# Shaping a minibinder against a PDZ domain-containing protein

The surface this binder covers combines a loop carrying aspartate, serine, proline and leucine, neighboring strands that present a glutamate and a serine, and a leucine on a helix. It belongs to a PDZ domain-containing protein from the bony vertebrates (Euteleostomi).

Target sequence: MLFVFQKYVEDFDPLSMFSSEQIAGRDVRQLRIKKVGPLDLAVEGGVDSPLGKLVVSAIYDGSSVDKHGGIVPGDEVMAVNGKVLTDSSLTEGENSLNLAWNSGGDWFELVIAVSPPKEYEDEVTFF

The starting design, a helical minibinder of 63 residues: QNTAPYESVSDDELRAWFRENPDAGRPLLRKVLEEGLPSKNPASRRQALRIARIGEEKERLMQ

Co-folded model of the target and the binder:
Amino acid sequence: MLFVFQKYVEDFDPLSMFSSEQIAGRDVRQLRIKKVGPLDLAVEGGVDSPLGKLVVSAIYDGSSVDKHGGIVPGDEVMAVNGKVLTDSSLTEGENSLNLAWNSGGDWFELVIAVSPPKEYEDEVTFF
Amino acid sequence: QNTAPYESVSDDELRAWFRENPDAGRPLLRKVLEEGLPSKNPASRRQALRIARIGEEKERLMQ
């Protein structure tokens, strides 16, 4: 582990920011993303949509989020630079991402929820 | 490695949402037509076509 750059902040506790209902049993991670390429993170959804949440729809090659590698399409964006986005419209979420990107500093922070893998939801649900 | 986020939402859920949310439905349809249909990603285009068809409610009325 020494000198291995971790994609996720180790001491993040999702319950410090979100209710168990917002987490919904998902893997919630905090990422610190260095500003080394364009933002180029596409989101869809928002509370004003059938998704009801902001979901990553595309990550473009060479973007800062692509180079980080800790976020993929399908993940929910739950916060940026400490601003909770779970009640945001799409436009509000996009504005918040751009504001964080255009704020000073060499880094910005995302909190994401990883989508469950499709294999978990096969035709027969085991327990 | 692009995905279609609305694959997690069934056609019936989409229809119900459009029925219950006319004020949010029109901006969504506009965005889907303006941004999704020109996409070079086939999955994104398929998603946009699906949402546009369901949001126009023509597919539901033809049943």

All structures and binding effects described here are computed, and it would take experiments to confirm them.

At the start, binder residues Tyr6, Val9, Leu14, Trp17 and Leu28 gather around the target's Pro50, while binder Pro5 reaches the strands and binder Lys31 meets target Leu90. Each round makes substitutions in the running best and is compared with it.

## Round 1: glutamine 1 to serine, leucine 28 to phenylalanine

Binder Gln1 grazes target Pro73, and Leu28, in the binder's third helix, rests on target Pro50. What happens when they become serine and phenylalanine?

Predicted affinity increases greatly, and this becomes the running best. The binder shifts: its Phe28 covers target Ser49 and Pro50, and its Ser1 brushes target Glu44. Binder Asn2 gains a hydrogen bond to the target's Ser57 backbone, and binder Tyr6 gains one to Glu44. An aromatic face plausibly suits the proline ring, though neither substitution is tested alone.

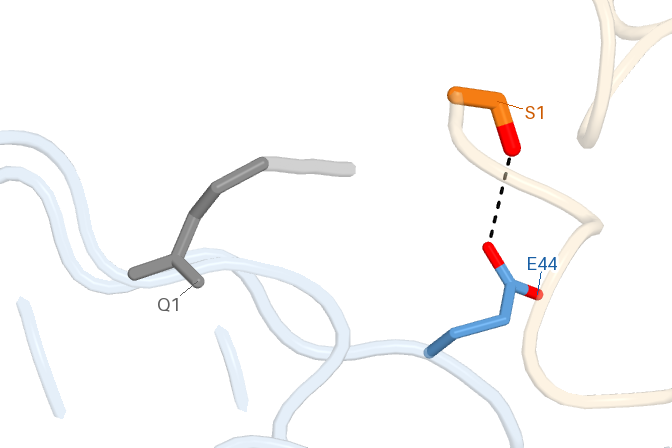
Glutamine 1 to serine, with the old side chain gray, the new one orange and target Glu44 blue. Only one of the repeated predictions is pictured each time, with dashes for its possible hydrogen bonds; some don't hold up in repeat predictions, and the text doesn't count them.

## Round 2: tyrosine 6 to asparagine, alanine 24 to threonine

Tyr6, in the binder's first helix, lies against target Ser49, Pro50 and Leu51 and hydrogen-bonds to Glu44 and the Gly45 backbone. Binder Ala24 skims target Asp48. How do asparagine and threonine compare?

They are expected to reduce affinity sharply, and no reliable binding arrangement emerges. Asparagine is probably too short to span tyrosine's contacts, although threonine may contribute.

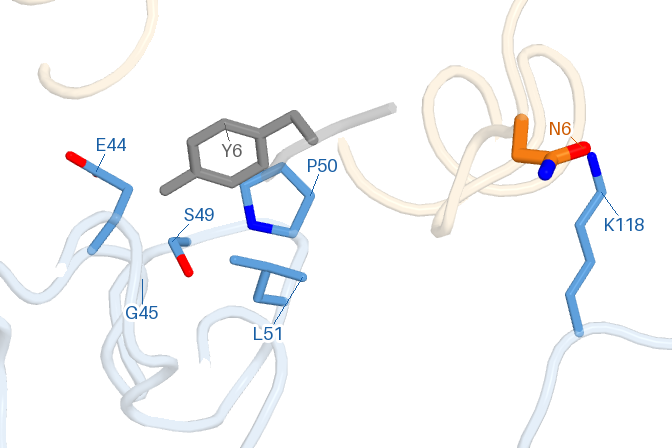
Tyrosine 6 to asparagine, near target Glu44, Pro50 and Leu51.

## Round 3: asparagine 2 to phenylalanine, tyrosine 6 to arginine

Binder Asn2 bonds to the target's Ser57 backbone, while binder Tyr6 links target Glu44 with the Pro50 loop. What do phenylalanine and arginine bring?

Predicted affinity decreases steeply, leaving the binder's placement uncertain. Phenylalanine lacks a hydrogen-bonding side chain and arginine lacks an aromatic ring, so either could be responsible.

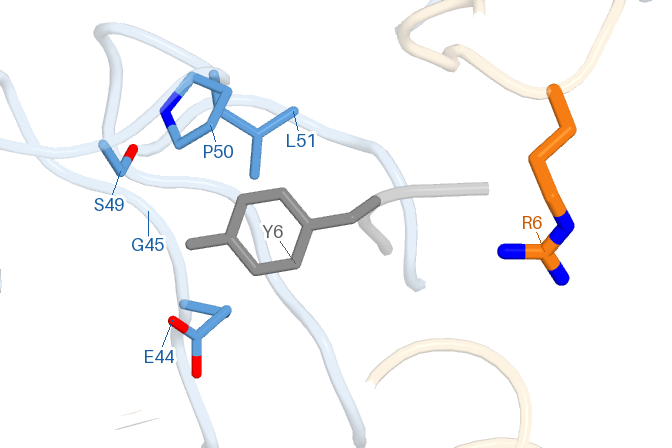
Tyrosine 6 to arginine, beside target Glu44, Ser49 and Pro50.

## Round 4: tryptophan 17 to serine

Trp17, in the binder's second helix, covers target Asp48, Ser49 and Pro50 and hydrogen-bonds to the Ser49 backbone. What does serine do here?

This single substitution is expected to reduce affinity greatly, and the complex cannot be modelled with confidence. Serine presumably replaces neither the broad indole surface nor the reach of its hydrogen-bond donor.

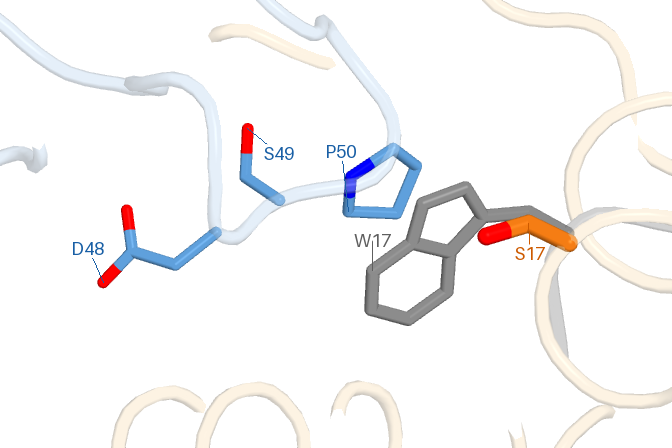
Tryptophan 17 to serine, with target Asp48, Ser49 and Pro50.

## Round 5: proline 5 to valine, lysine 31 to arginine

In the running best, binder Pro5 sits against target Ser57, and binder Lys31 forms a salt bridge with target Glu44. What follows from valine and arginine?

Predicted affinity increases, and both substitutions carry forward. Val5 touches target Glu44 as well as Ser57, while Arg31 keeps the salt bridge and also leans on target Leu90. The wider contact may explain the gain, but the two effects cannot be separated.

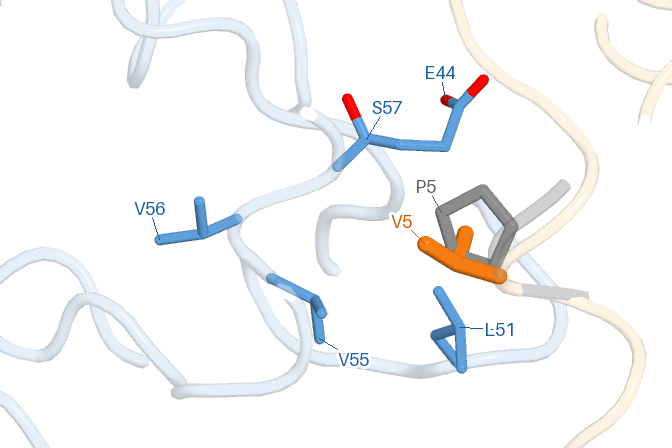
Proline 5 to valine, near target Glu44, Val55 and Ser57.

## Round 6: arginine 31 to glycine

From the binder's third helix, Arg31 now reaches target Glu44 and Leu90. What if glycine takes its place?

Predicted affinity decreases. Gly31 makes no lasting contact, and binder Val5 loses touch with target Ser57. The missing charge pair and packing are likely causes, and glycine may also loosen the helix.

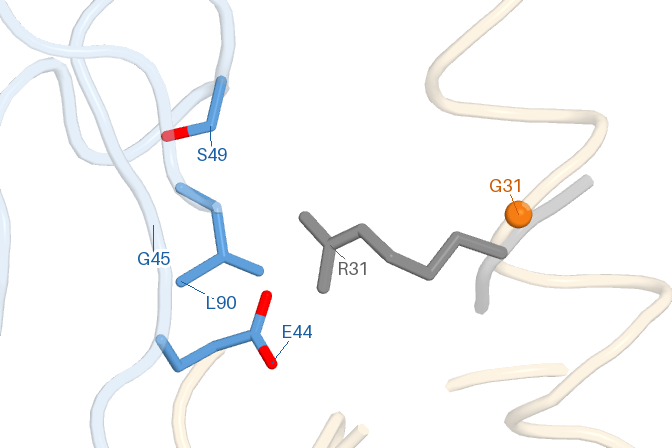
Arginine 31 to glycine, with target Glu44 and Leu90.

## Round 7: threonine 3 to asparagine, tyrosine 6 to glutamine

Binder Thr3 only brushes target Glu44, whereas binder Tyr6 bonds to it and lies along the Pro50 loop. How do asparagine and glutamine fare?

The pair is expected to reduce affinity markedly, with no dependable pose. Glutamine reaches farther than the asparagine tried at position 6, which suggests that a longer amide still cannot stand in for the ring.

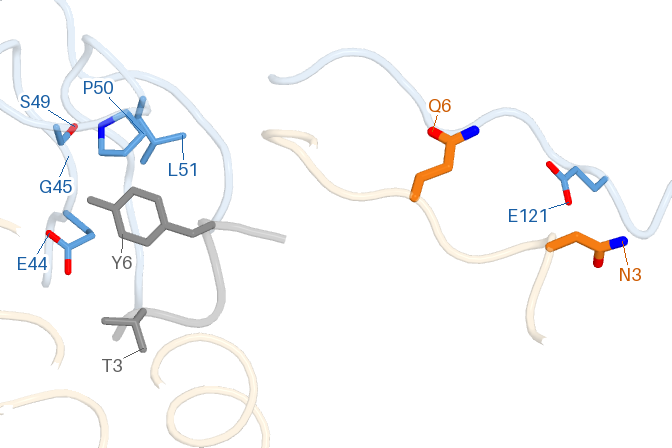
Tyrosine 6 to glutamine and threonine 3 to asparagine, near target Glu44 and Pro50.

## Round 8: leucine 14 to valine, phenylalanine 28 to methionine

Binder Leu14 and Phe28 meet target Pro50 from the second and third helices. What results from valine and methionine, both still hydrophobic?

Predicted affinity decreases greatly, and the binding geometry is unresolved. Shape seems to matter here: valine is shorter than leucine, and flexible methionine has no flat face. The share of each is unknown.

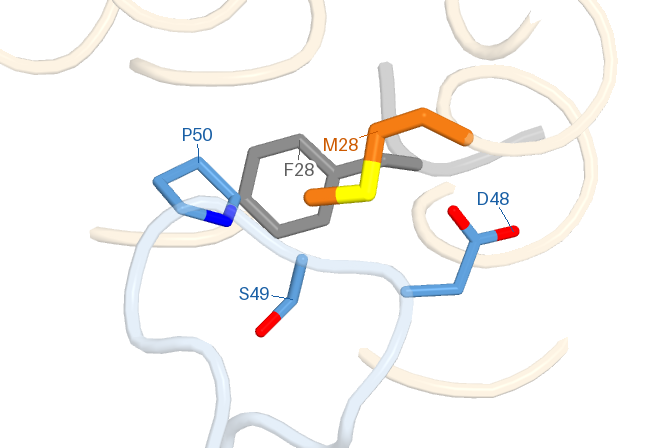
Phenylalanine 28 to methionine, beside target Asp48, Ser49 and Pro50.

## Round 9: valine 9 to tyrosine

Val9, in a binder loop, touches target Leu51. What does a much larger tyrosine do?

It is expected to reduce affinity strongly. Tyr9 contacts both Pro50 and Leu51 on the target, while binder Tyr6 loses its bond to the target's Gly45 backbone. Crowding is possible, but the contacts alone do not explain so large a drop.

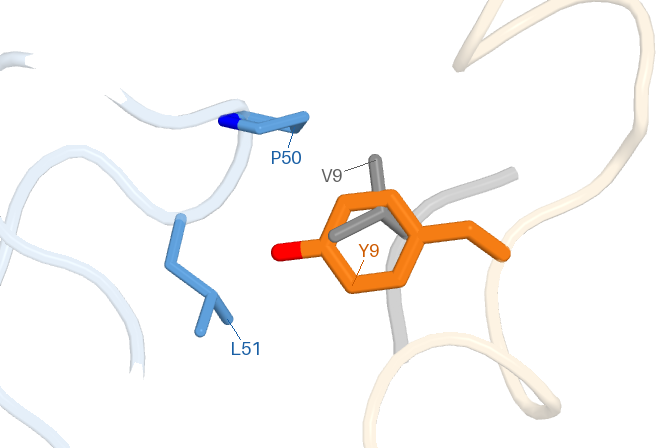
Valine 9 to tyrosine, with target Pro50 and Leu51.

## Round 10: valine 5 to glutamate, leucine 14 to glutamate

Binder Val5 rests on target Glu44 and Ser57, and binder Leu14 on target Pro50. What if both become glutamate?

Predicted affinity decreases sharply, and no convincing pose appears. One carboxylate may repel Glu44, while the other would put charge against the nonpolar proline.

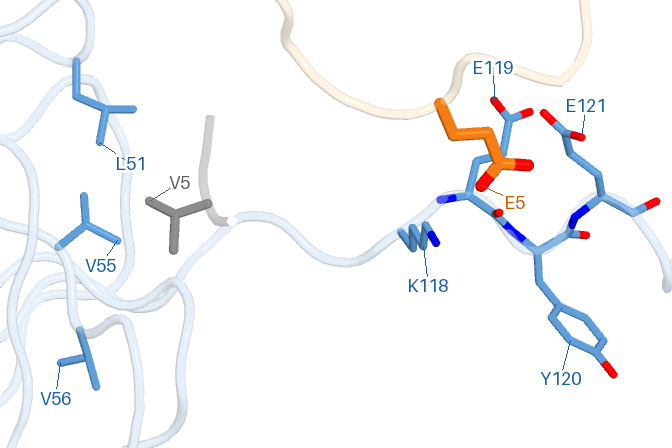
Valine 5 to glutamate, near target Leu51, Val55 and Lys118.

## Round 11: serine 1 to asparagine, tyrosine 6 to arginine

In the running best, binder Ser1 and Tyr6 both hydrogen-bond to target Glu44. How does the design respond to asparagine and arginine?

Predicted affinity decreases by a wide margin. The binder sits differently, with Asn1 grazing target Pro73 and Arg6 pairing with target Glu44, bonding to the Ser57 backbone and touching Gly74. These contacts apparently do not repay the lost packing of Tyr6 on the loop.

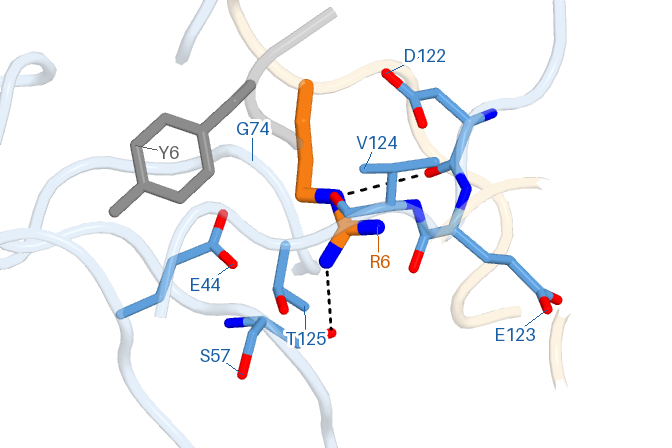
Tyrosine 6 to arginine, with target Glu44, Ser57 and Gly74.

## Round 12: tyrosine 6 to arginine

What if binder Tyr6, spanning target Glu44 and the Pro50 loop, becomes arginine with nothing else changed?

That alone is expected to reduce affinity greatly. In an altered pose, Arg6 forms a salt bridge with target Glu44, lies against Val55 and Ser57, and bonds to the Ser57 backbone. Matching the charge seems to be worth less than keeping a ring on Pro50.

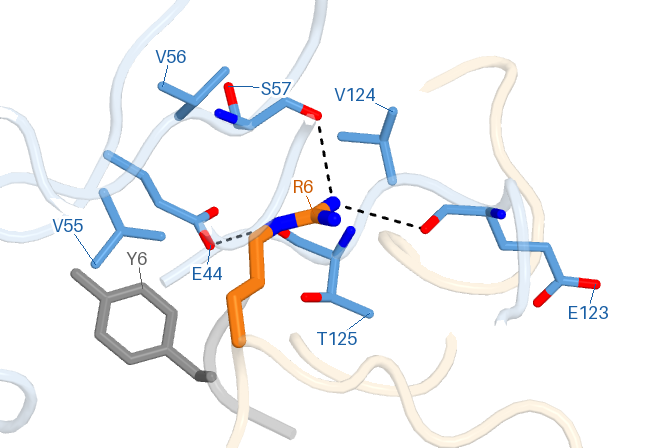
Tyrosine 6 to arginine, near target Glu44, Val55 and Ser57.

## Round 13: serine 8 to lysine

Ser8, ending the binder's first helix, makes only glancing contact with target Leu51. What difference does lysine make?

Predicted affinity is essentially unchanged, and the running best keeps serine. Lys8 finds no steady partner, so this position probably lies at the edge of the interface.

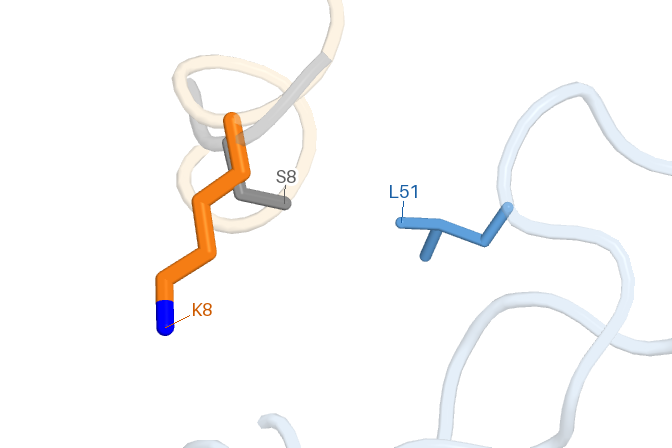
Serine 8 to lysine, beside target Leu51.

## Round 14: serine 1 to leucine, tyrosine 6 to arginine

Binder Ser1 and Tyr6 share target Glu44 as a hydrogen-bond partner. What happens when leucine at position 1 accompanies arginine at position 6?

Predicted affinity decreases steeply, with no trustworthy placement. Leucine gives up serine's hydroxyl, but round 12 suggests that arginine is enough to account for the loss.

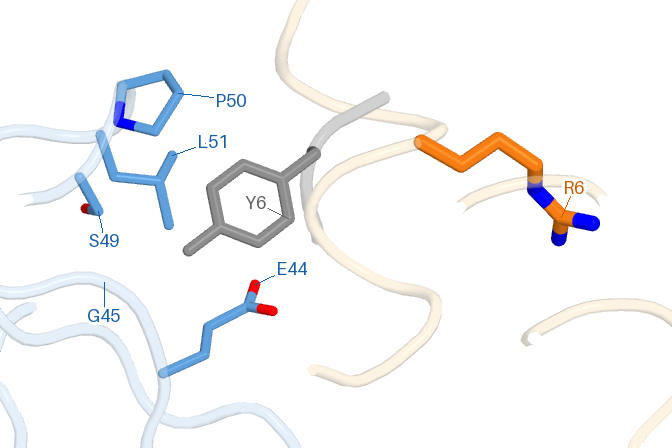
Tyrosine 6 to arginine, with target Glu44, Gly45 and Pro50.

## Round 15: valine 5 to serine, leucine 14 to tyrosine

Binder Val5 contacts target Glu44 and Ser57, while binder Leu14 meets target Pro50. What comes of a small serine and a large tyrosine?

Together they are expected to reduce affinity severely, and the pose is uncertain. Tyrosine may crowd the cluster around Pro50 and serine offers less nonpolar surface, but neither effect is isolated.

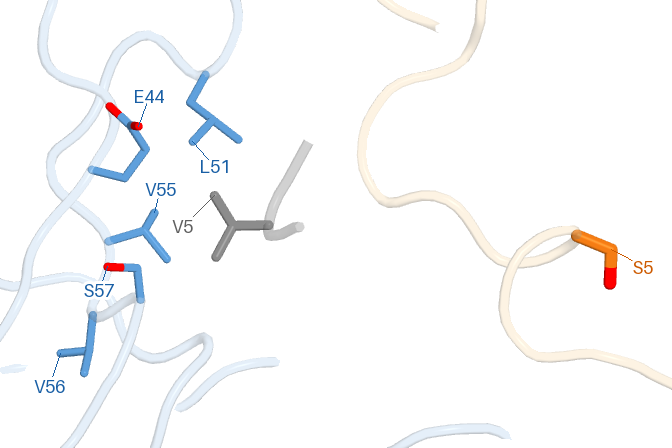
Valine 5 to serine, near target Glu44, Val55 and Ser57.

## Round 16: valine 5 to alanine

What if binder Val5, lying against target Glu44 and Ser57, is trimmed to alanine?

Predicted affinity holds about level, and valine stays. Ala5 still touches Glu44 but no longer Ser57, suggesting that the latter contact is dispensable. This tolerance hints that position 14 matters more in round 15.

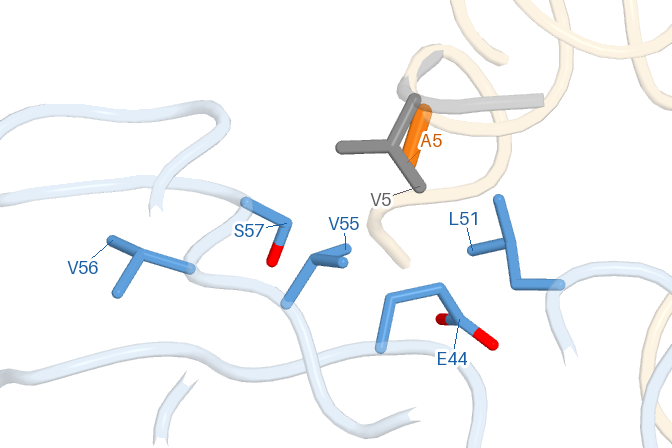
Valine 5 to alanine, with target Glu44 and Ser57.

## Round 17: asparagine 2 to tyrosine, phenylalanine 28 to lysine

Binder Asn2 bonds to the target's Ser57 backbone, and binder Phe28 covers target Ser49 and Pro50. How do tyrosine and lysine serve?

Predicted affinity decreases greatly, and no clear binding mode remains. Lysine would bring charge into a nonpolar cluster, and tyrosine is unlikely to reproduce asparagine's bond. Either or both could matter.

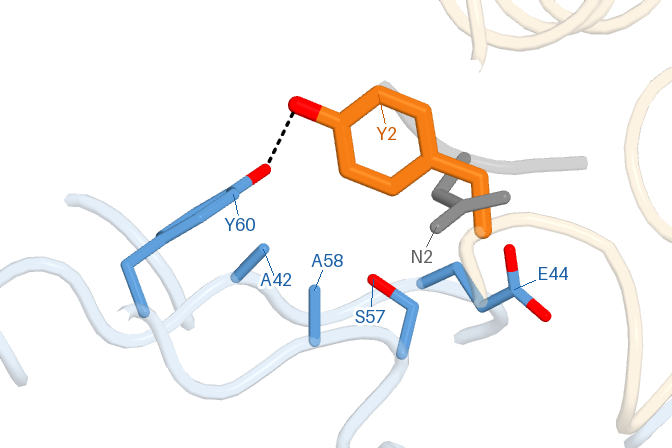
Asparagine 2 to tyrosine, near target Glu44, Ser57 and Tyr60.

## Round 18: threonine 3 to phenylalanine

Thr3, in the binder's first helix, lightly touches target Glu44. What does phenylalanine change?

It is expected to enhance affinity and joins the running best. Phe3 still only brushes Glu44, and binder Tyr6 loses its bond to the target's Gly45 backbone, so the contacts do not explain the gain. That bond appears to be optional.

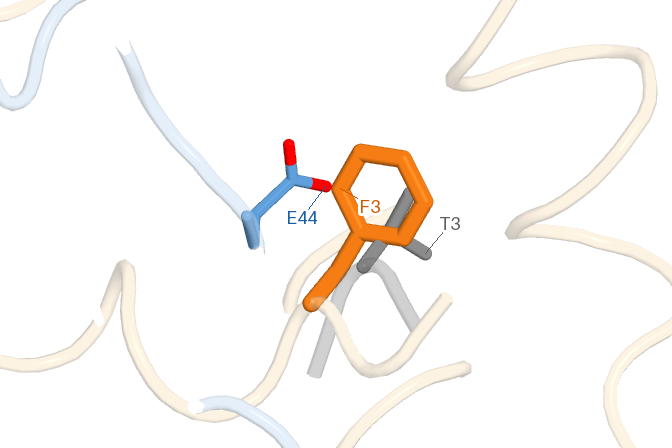
Threonine 3 to phenylalanine, beside target Glu44.

## What this target wants from a binder

The best design overall carries glutamine 1 to serine, threonine 3 to phenylalanine, proline 5 to valine, leucine 28 to phenylalanine and lysine 31 to arginine. Its predicted affinity is far above that of the start, and its interface is modelled with confidence.

Final sequence: SNFAVYESVSDDELRAWFRENPDAGRPFLRRVLEEGLPSKNPASRRQALRIARIGEEKERLMQ

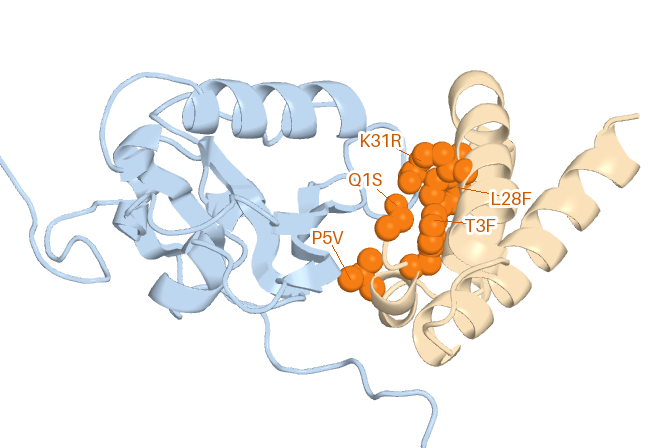
The final complex, with the target pale blue, the binder pale orange and side chains that differ from the start as orange spheres.

The predictions favor a fitted, largely aromatic cup around the target's Pro50 loop: binder Tyr6, Trp17 and Phe28, supported by aliphatic Val9 and Leu14. Single substitutions support the choices at positions 6, 9 and 17, while the evidence at 14 and 28 comes from pairs. Tyrosine and tryptophan seem especially suitable because each combines packing with hydrogen bonding.

Around that cup, the predictions favor binder Arg31 reaching target Glu44 and Leu90, and are consistent with keeping binder Asn2 at the target's Ser57 backbone. Binder position 5 accepts valine or alanine, position 8 tolerates lysine, and position 3 prefers phenylalanine to threonine for reasons that remain unclear.

They argue against trading the binder's rings for small polar or charged side chains, adding bulk at position 9, or removing the side chain at 31. Here, even a new salt bridge can accompany lower predicted affinity when it comes at the expense of packing on the loop.